Scientist: The target is a GIY-YIG domain-containing protein from Thermococci.

Target sequence: MKGSYFLVILLENDKVIRTKAREFPLKAGYYVYVGSAMNSLEKRVERHFREDKKLHWHIDYLLKEAELLRAYLIPSEERLEERLSLEVSKFGEPVEGFGAGDVRVSTNLYRFEEEPDKILVGVLTRLGLSWKTVKSAEEILE

Starting minibinder sequence: MEGVERIDREFIREAARLGEDAEFYFLQRAQNVKFNFVQAARRRGSPPSREELEALRATFRKLLAQAERLQQQLQQQQ

In silico complex, binder last:
Amino acid sequence: MKGSYFLVILLENDKVIRTKAREFPLKAGYYVYVGSAMNSLEKRVERHFREDKKLHWHIDYLLKEAELLRAYLIPSEERLEERLSLEVSKFGEPVEGFGAGDVRVSTNLYRFEEEPDKILVGVLTRLGLSWKTVKSAEEILE
Amino acid sequence: MEGVERIDREFIREAARLGEDAEFYFLQRAQNVKFNFVQAARRRGSPPSREELEALRATFRKLLAQAERLQQQLQQQQ
């Protein structure tokens, strides 16, 4: 299916995430990554749960150093990634330039002091969107 | 899917009467059930039957009862 997704990520300690071209000094905390998959939402989110993958996107480098706690699958025929990122930005601290090469917003990654899920559910409910929350690749198709 | 959305709105309204943690508990689980229910109907290419909608409602009722028990437990710990 087509759609957007949130990744809820825990970084337990301060780290500098080094990609091929950039460094991102990140504080310990919870992170929300906003992404889209207009081919297969299920396969994209499944890939984010895999540890054995080639590093391609900024998010891949972060996930190598941090724990992916859960994902939100948000089906939509429209590209909602920029809209969702804008909504999340009202509550989280932006990590400037993270993933921005593919979207018109300044970042796809936001930091939170506490688990952000109540905020995320609030955004999705307010926008009238459907979602599924999964804690593992196995739960995607359950 | 008018029937699914009517059930969803009914139970969202009921859950809003709970405390924040119990409401969140319900919403997360109910959305997963609704998501899978809607996807199954779309793969069939037909709307849910009356029996299927009643099963969905029964499941939501059970989830709401679980959320109410969580709220009761949290209040007893205070």
């Amino acid at each position: 299916m087509k759609g957007s997704y949130f990744l809820v990520i825990l970084l337990e300690n301060d780290k500098v995430i080094r990609t091929k071209a950039r460094e991102f000094p990140l504080k310990a905390g919870y992170y929300v990554y906003v992404g889209s998959a207009m081919n297969s939402l299920e396969k994209r989110v499944e890939r984010h749960f895999r540890e054995d993958k080639k590093l391609h996107w900024h998010i891949d480098y972060l996930l190598k150093e941090a724990e992916l706690l859960r994902a939100y699958l948000i089906p939509s025929e429209e590209r909602l990634e920029e809209r969702l990122s804008l909504e999340v930005s009202k509550f989280g601290e932006p990590v400037e330039g993270f993933g921005a090469g593919d979207v018109r917003v300044s970042t796809n990654l936001y930091r939170f002091e506490e688990e952000p899920d109540k905020i995320l559910v609030g955004v999705l409910t307010r926008l009238g969107l459907s979602w599924k929350t999964v804690k593992s690749a196995e739960e995607i198709l359950e | 899917m008018e029937g699914v959305e009517r059930i969803d709105r009914e139970f969202i309204r009921e859950a809003a009467r709970l405390g924040e943690d119990a409401e969140f508990y319900f919403l997360q689980r109910a959305q997963n059930v609704k998501f899978n229910f809607v996807q199954a109907a779309r793969r069939r290419g037909s709307p849910p039957s009356r029996e299927e909608l009643e099963a969905l409602r029964a499941t939501f009722r059970k989830l709401l009862a679980q959320a109410e028990r969580l709220q009761q437990q949290l209040q007893q710990q205070q």

Colleague: All structures and binding changes here come from a prediction model's assessment of each variant's interface, rather than from measurement.

Scientist: With the starting binder as parent, what do Q28->Y and Q31->F do?

Colleague: Both sit in the binder's second helix. Q28 hydrogen-bonds to target Y72, W131 and T133 and touches V121, while Q31 rests against W131. Predicted binding is greatly reduced, and the mutant has no reliable placement. Bulky rings probably cannot reproduce Q28's hydrogen bonds, though either mutation could be responsible.

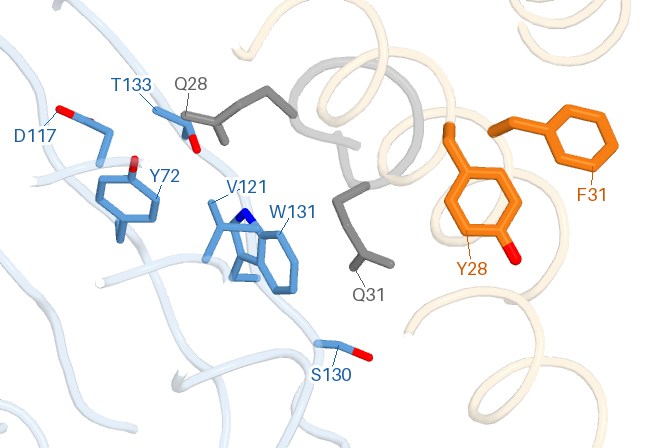
Q28->Y and Q31->F overlaid on the parent's pose near target Y72, W131 and T133, with old side chains gray, new ones orange and target residues blue. Each close-up shows one of several predicted models, with close polar atoms joined by dashes; a bond that most other predictions lack is treated as absent in the text.

Scientist: How about F24->N with L27->A, in the same helix?

Colleague: F24 lies against target D117, K118 and V121, and L27 also touches V121. This mutant scores far below the parent, with no dependable bound structure. Shrinking both side chains likely removes the hydrophobic cover over V121.

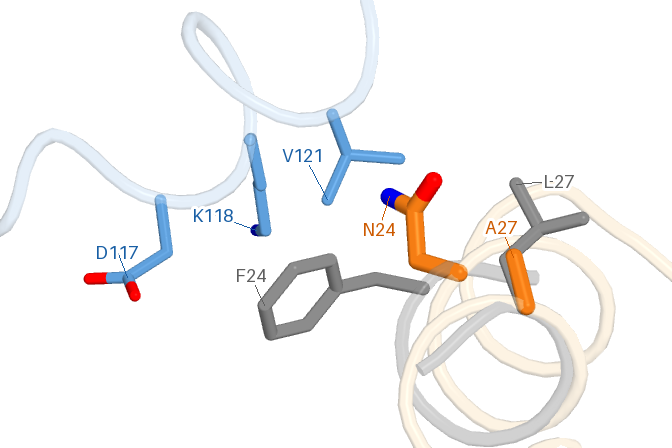
F24->N and L27->A on the parent's pose, beside target D117, K118 and V121.

Scientist: And D21->S with F24->E?

Colleague: D21 forms a salt bridge with target K118, beside F24's patch. Predicted binding falls sharply, and the docking becomes uncertain. Serine cannot supply the charge, and glutamate may be unwelcome near the target's acidic D117.

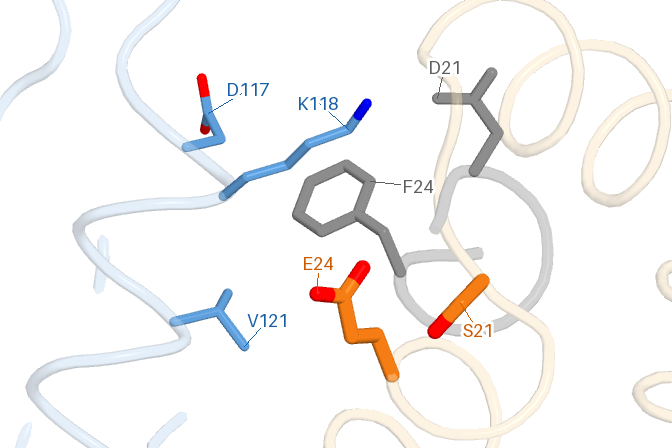
D21->S and F24->E on the parent's pose, with target D117, K118 and V121.

Scientist: What happens farther along the helix, with N32->D and F35->D?

Colleague: N32 touches target K132 and T133 and hydrogen-bonds to T133's backbone. F35 nestles among target M1, P75, W131 and K132. The pair scores well below the parent and has no trustworthy pose. Aspartate lacks asparagine's hydrogen-bond donor, and at 35 it would put a charge on a largely nonpolar surface.

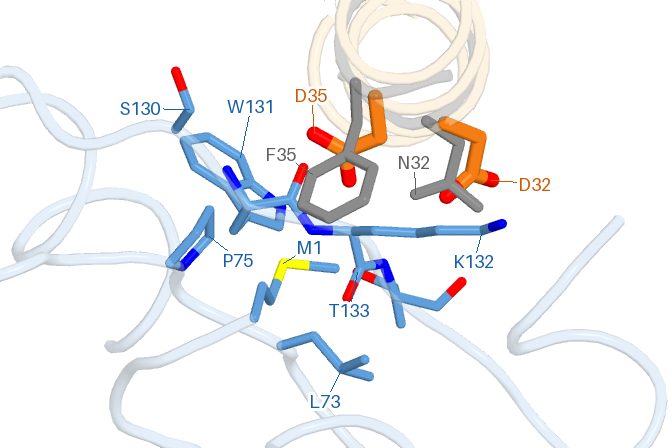
N32->D and F35->D on the parent's pose, near target M1, P75, W131, K132 and T133.

Scientist: What about K34->I and N36->D?

Colleague: K34 only grazes target S130, while N36 hydrogen-bonds to target K132 and the backbone of E142. Predicted binding is much reduced. I34 makes no lasting contact, D36 forms a salt bridge with K132, and binder R6 gains one with E142. But the E142 backbone bond goes, as does the packing of binder L27 on V121 and Q28 on Y72. The new charge pairs apparently cannot make up for those losses.

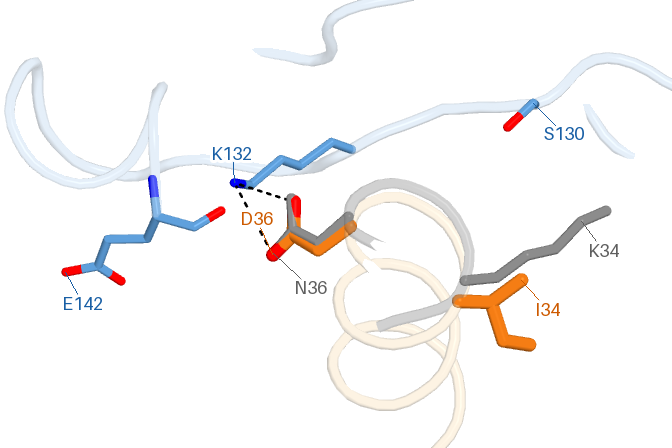
K34->I and N36->D with target S130, K132 and E142.

Scientist: Suppose F24->S is combined with Q31->F?

Colleague: That replaces the ring over target V121 and the glutamine against target W131. The mutant lands far below the parent, without a settled pose. Serine probably leaves F24's patch uncovered, and phenylalanine's own effect at 31 remains unresolved.

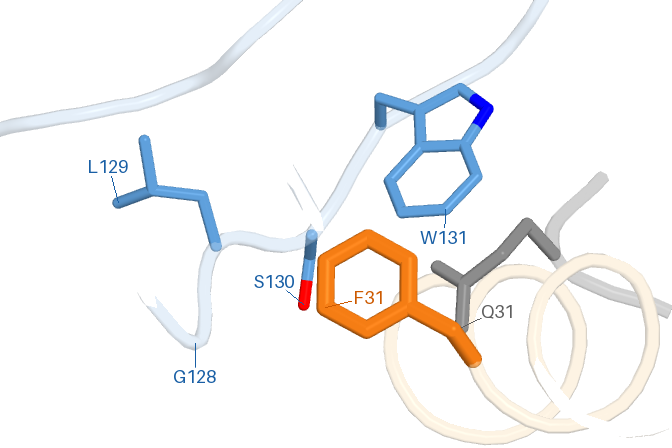
Q31->F on the parent's pose, near target L129, S130 and W131.

Scientist: What comes of E20->V and N32->E?

Colleague: E20 leans on target K118, and N32 bonds to the target's T133 backbone. There is a large drop in predicted binding, with no convincing complex. Valine removes a negative charge near the lysine, and glutamate may be too long, and lack the donor, to stand in for N32.

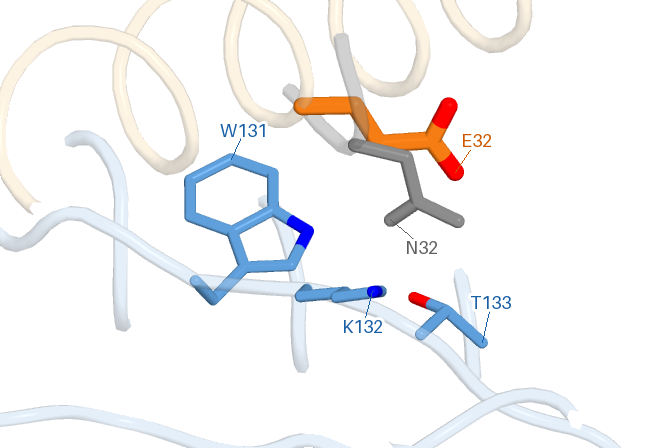
N32->E beside target W131, K132 and T133.

Scientist: And F24->G with N32->Y?

Colleague: F24 spans target D117, K118 and V121, while N32 sits against the target strand at K132 and T133. Predicted binding is again greatly reduced, and the placement is unclear. Glycine offers no side chain and tends to destabilize helices, while tyrosine may crowd the strand.

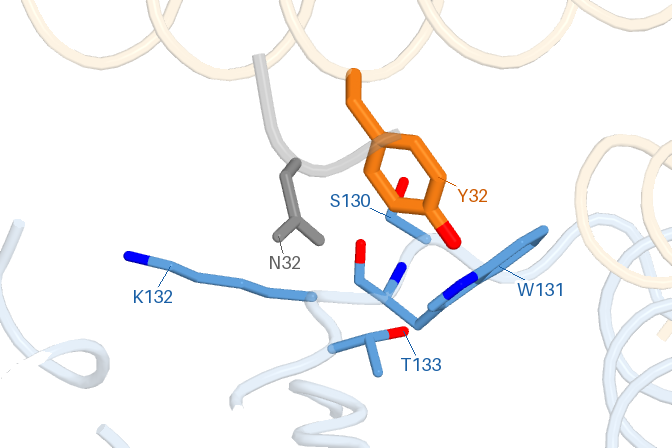
N32->Y on the parent's pose, next to target W131, K132 and T133.

Scientist: What if those positions take F24->W and N32->Q?

Colleague: The ring on target V121 stays aromatic, and the amide at target T133 stays an amide. The mutant scores far below the parent, with no reliable pose. Both side chains grow, so size may matter as well as chemistry at one or both sites.

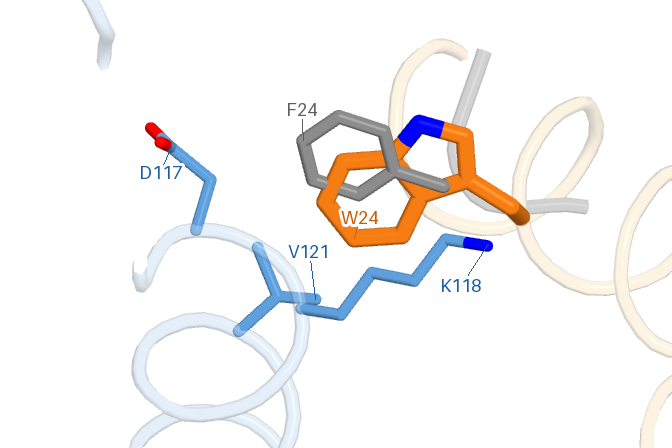
F24->W with target D117, K118 and V121.

Scientist: How does F24->W fare with Q39->Y?

Colleague: Unlike F24 on its three-residue patch, Q39 only brushes target M1. Predicted binding drops steeply, leaving the docking unresolved. Tryptophan is common to this mutant and the previous one, which suggests a poor fit at 24 without isolating it.

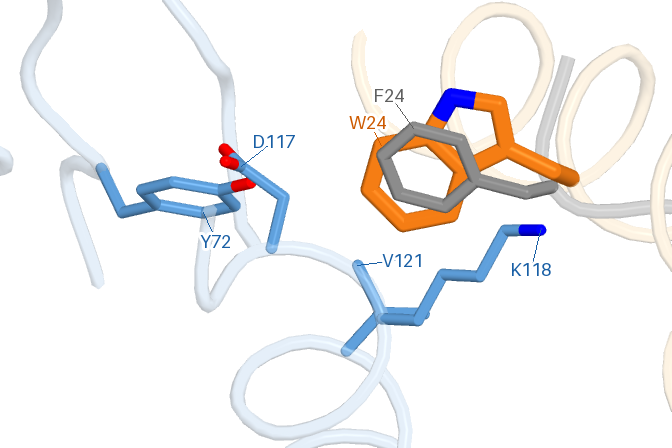
F24->W near target Y72, D117, K118 and V121.

Scientist: What about D21->K and N32->S?

Colleague: D21 pairs with target K118, and N32 reaches the target's T133 backbone. The result is far below the parent, and no pose stands out. Lysine would turn attraction to K118 into repulsion, and serine may be too short for the backbone bond.

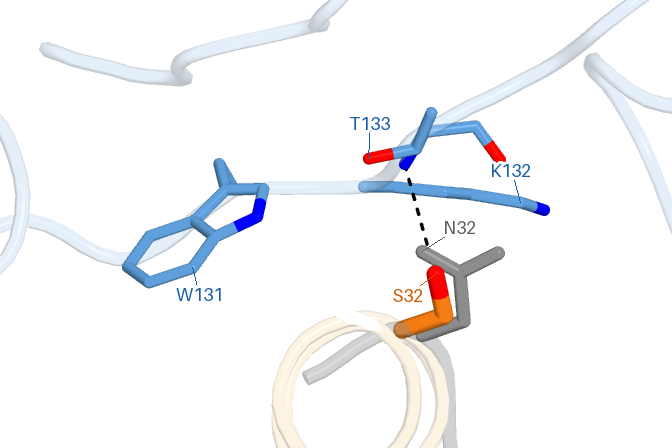
N32->S near target W131, K132 and T133.

Scientist: And D21->F with F24->R?

Colleague: Both original residues meet target K118, one by charge and one by packing. Predicted binding is heavily reduced, with no credible pose. The salt bridge can no longer form, and arginine would bring a positive charge near that lysine.

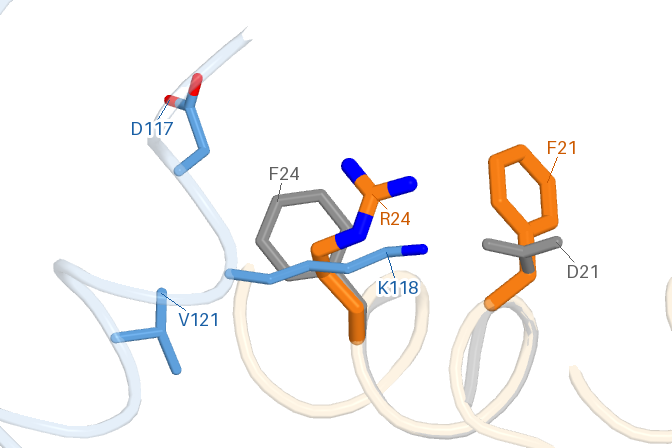
D21->F and F24->R on the parent's pose, with target D117, K118 and V121.

Scientist: What do Q28->R and N36->T do?

Colleague: Q28 bonds to target Y72, W131 and T133, and N36 to target K132 and E142. This mutant also scores far below the parent. R28 ends up near the target's positive R70, and T36 hardly reaches E142. Lost hydrogen bonds at both sites, plus repulsion, are the likely causes.

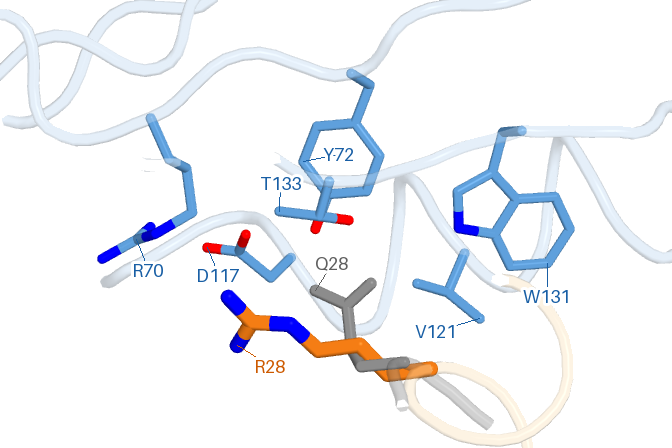
Q28->R among target R70, Y72, V121, W131 and T133.

Scientist: How about F24->Y with K34->Y?

Colleague: F24 packs against target D117, K118 and V121, while K34 just skims target S130. Predicted binding is greatly reduced, and the complex is poorly defined. Even an added hydroxyl may not suit position 24, but the tyrosine at 34 could also be responsible.

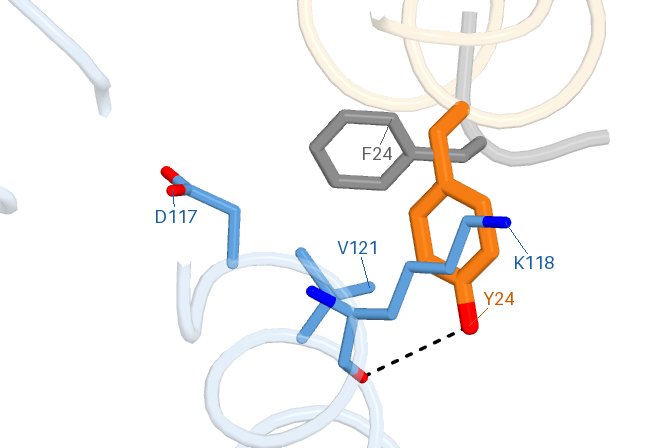
F24->Y beside target D117, K118 and V121.

Scientist: And Q31->H with F35->Q?

Colleague: Both original residues touch target W131, and F35 also reaches M1, P75 and K132. The mutant falls far below the parent, with no secure placement. As with aspartate, a polar residue at 35 probably sacrifices the ring's broad packing. None of the mutations so far carries forward.

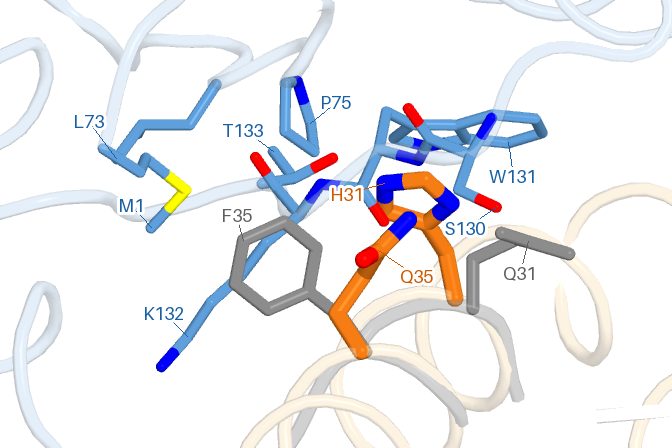
Q31->H and F35->Q on the parent's pose, near target M1, P75, W131 and K132.

Scientist: What happens with L27->R and Q39->R?

Colleague: L27 rests on target V121, and Q39 has only its faint contact with target M1. Predicted binding is improved, and this mutant becomes the parent. R27 hydrogen-bonds to target T125. R39 bonds to the backbones of target I140 and E142, despite lying near the positive K132. Arginine's reach plausibly extends the interface, though the two contributions cannot be separated.

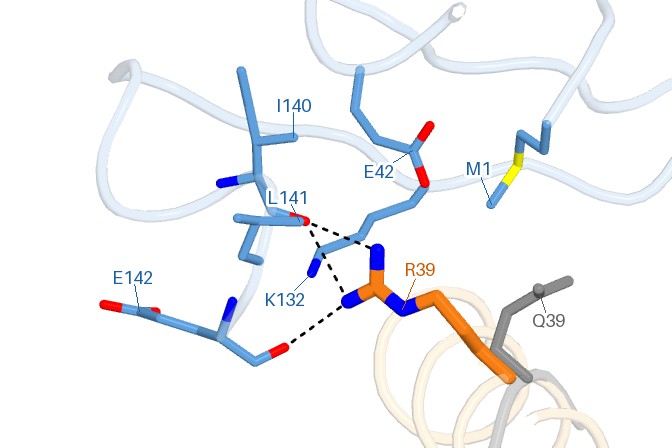
Q39->R with target M1, K132, I140, L141 and E142.

Scientist: On that parent, what about E23->Q and R42->K?

Colleague: Neither binder residue has a consistent target contact. The mutant scores above the parent and replaces it. The new side chains make no steady contact either, but binder R27 now packs against target W131, and binder K34 hydrogen-bonds to target S130. The effect may be indirect, and the contacts do not show how it arises.

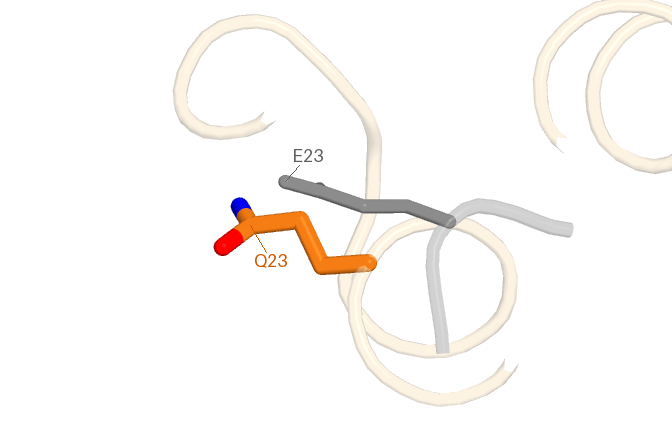
E23->Q, with no target residue close enough to be drawn.

Scientist: What do Q31->L and K34->S do from there?

Colleague: In this parent, Q31 packs against target W131 and hydrogen-bonds to its backbone, and K34 bonds to target S130. Predicted binding is sharply reduced, with no reliable pose, so the parent stays. Leucine's side chain cannot hydrogen-bond, and serine probably cannot reach S130.

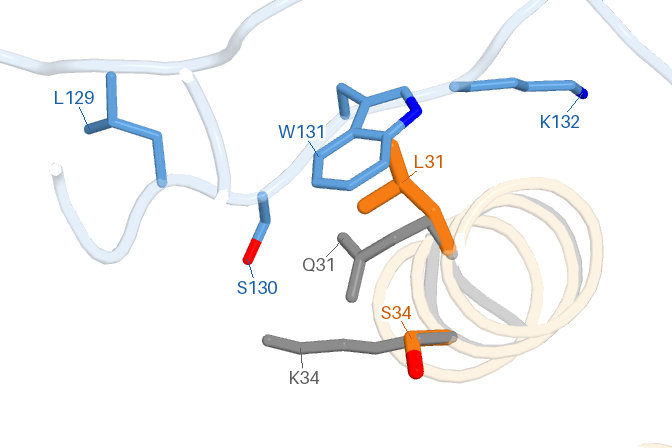
Q31->L and K34->S on the parent's pose, near target S130, W131 and K132.

Scientist: And R27->L with K62->R?

Colleague: R27 touches target V121 and W131 and bonds to T125. K62, in the binder's third helix, has no steady target contact. Predicted binding is improved, and both mutations are kept. The restored leucine packs against V121 and W131 without the T125 bond, while R62 stays clear of the target. Nonpolar packing seems sufficient at 27, hinting that R39 drove the earlier gain, although neither step isolates one mutation.

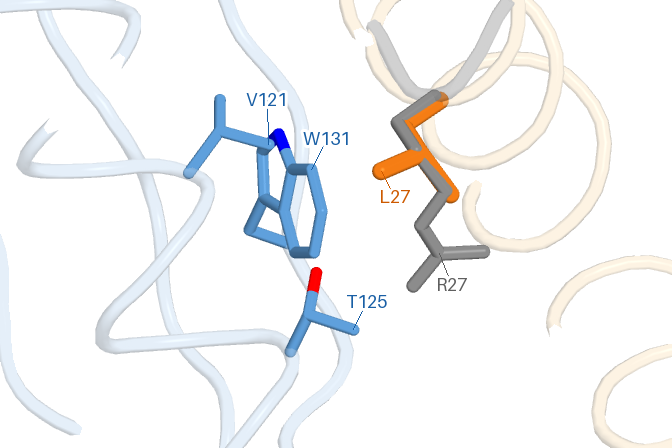
R27->L with target V121, T125 and W131.

Scientist: Which design is best overall?

Colleague: That last mutant, which carries E23->Q, Q39->R, R42->K and K62->R relative to the start. It scores far above the starting binder and has a confidently predicted interface.

Final sequence: MEGVERIDREFIREAARLGEDAQFYFLQRAQNVKFNFVRAAKRRGSPPSREELEALRATFRRLLAQAERLQQQLQQQQ

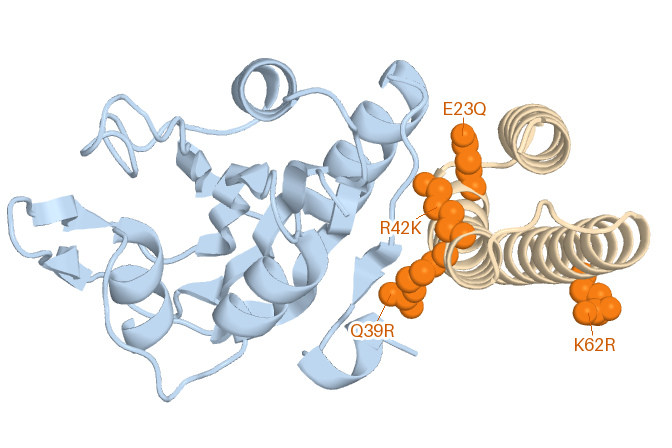
The whole final complex, with the target pale blue, the binder pale orange and side chains that differ from the start as orange spheres.

Scientist: So what does this target want from a binder?

Colleague: The predictions favor a helix, here the binder's second, that combines nonpolar packing with well-placed hydrogen bonds. Binder F24 and L27 cover target V121, with L27 also reaching W131, and binder F35 fills the surface around target M1, L73, P75, W131 and K132. Acidic residues at binder 20 and 21 face target K118.

Neutral amides suit binder 28, 31, 32 and 36, where they bond to target Y72, W131, K132, T133 and E142, often through the backbone. Lysine at 34 reaches target S130. Arginine at 39 extends the interface, and in the final model it bonds to the backbones of target I140 and L141 and forms a salt bridge with target E42.

The predictions argue against replacing either phenylalanine, even with another aromatic at 24, against removing the negative charges near K118, and against trading the amides for charged, bulky or shorter side chains. Because every mutant changes two positions, these preferences are inferences from pairs.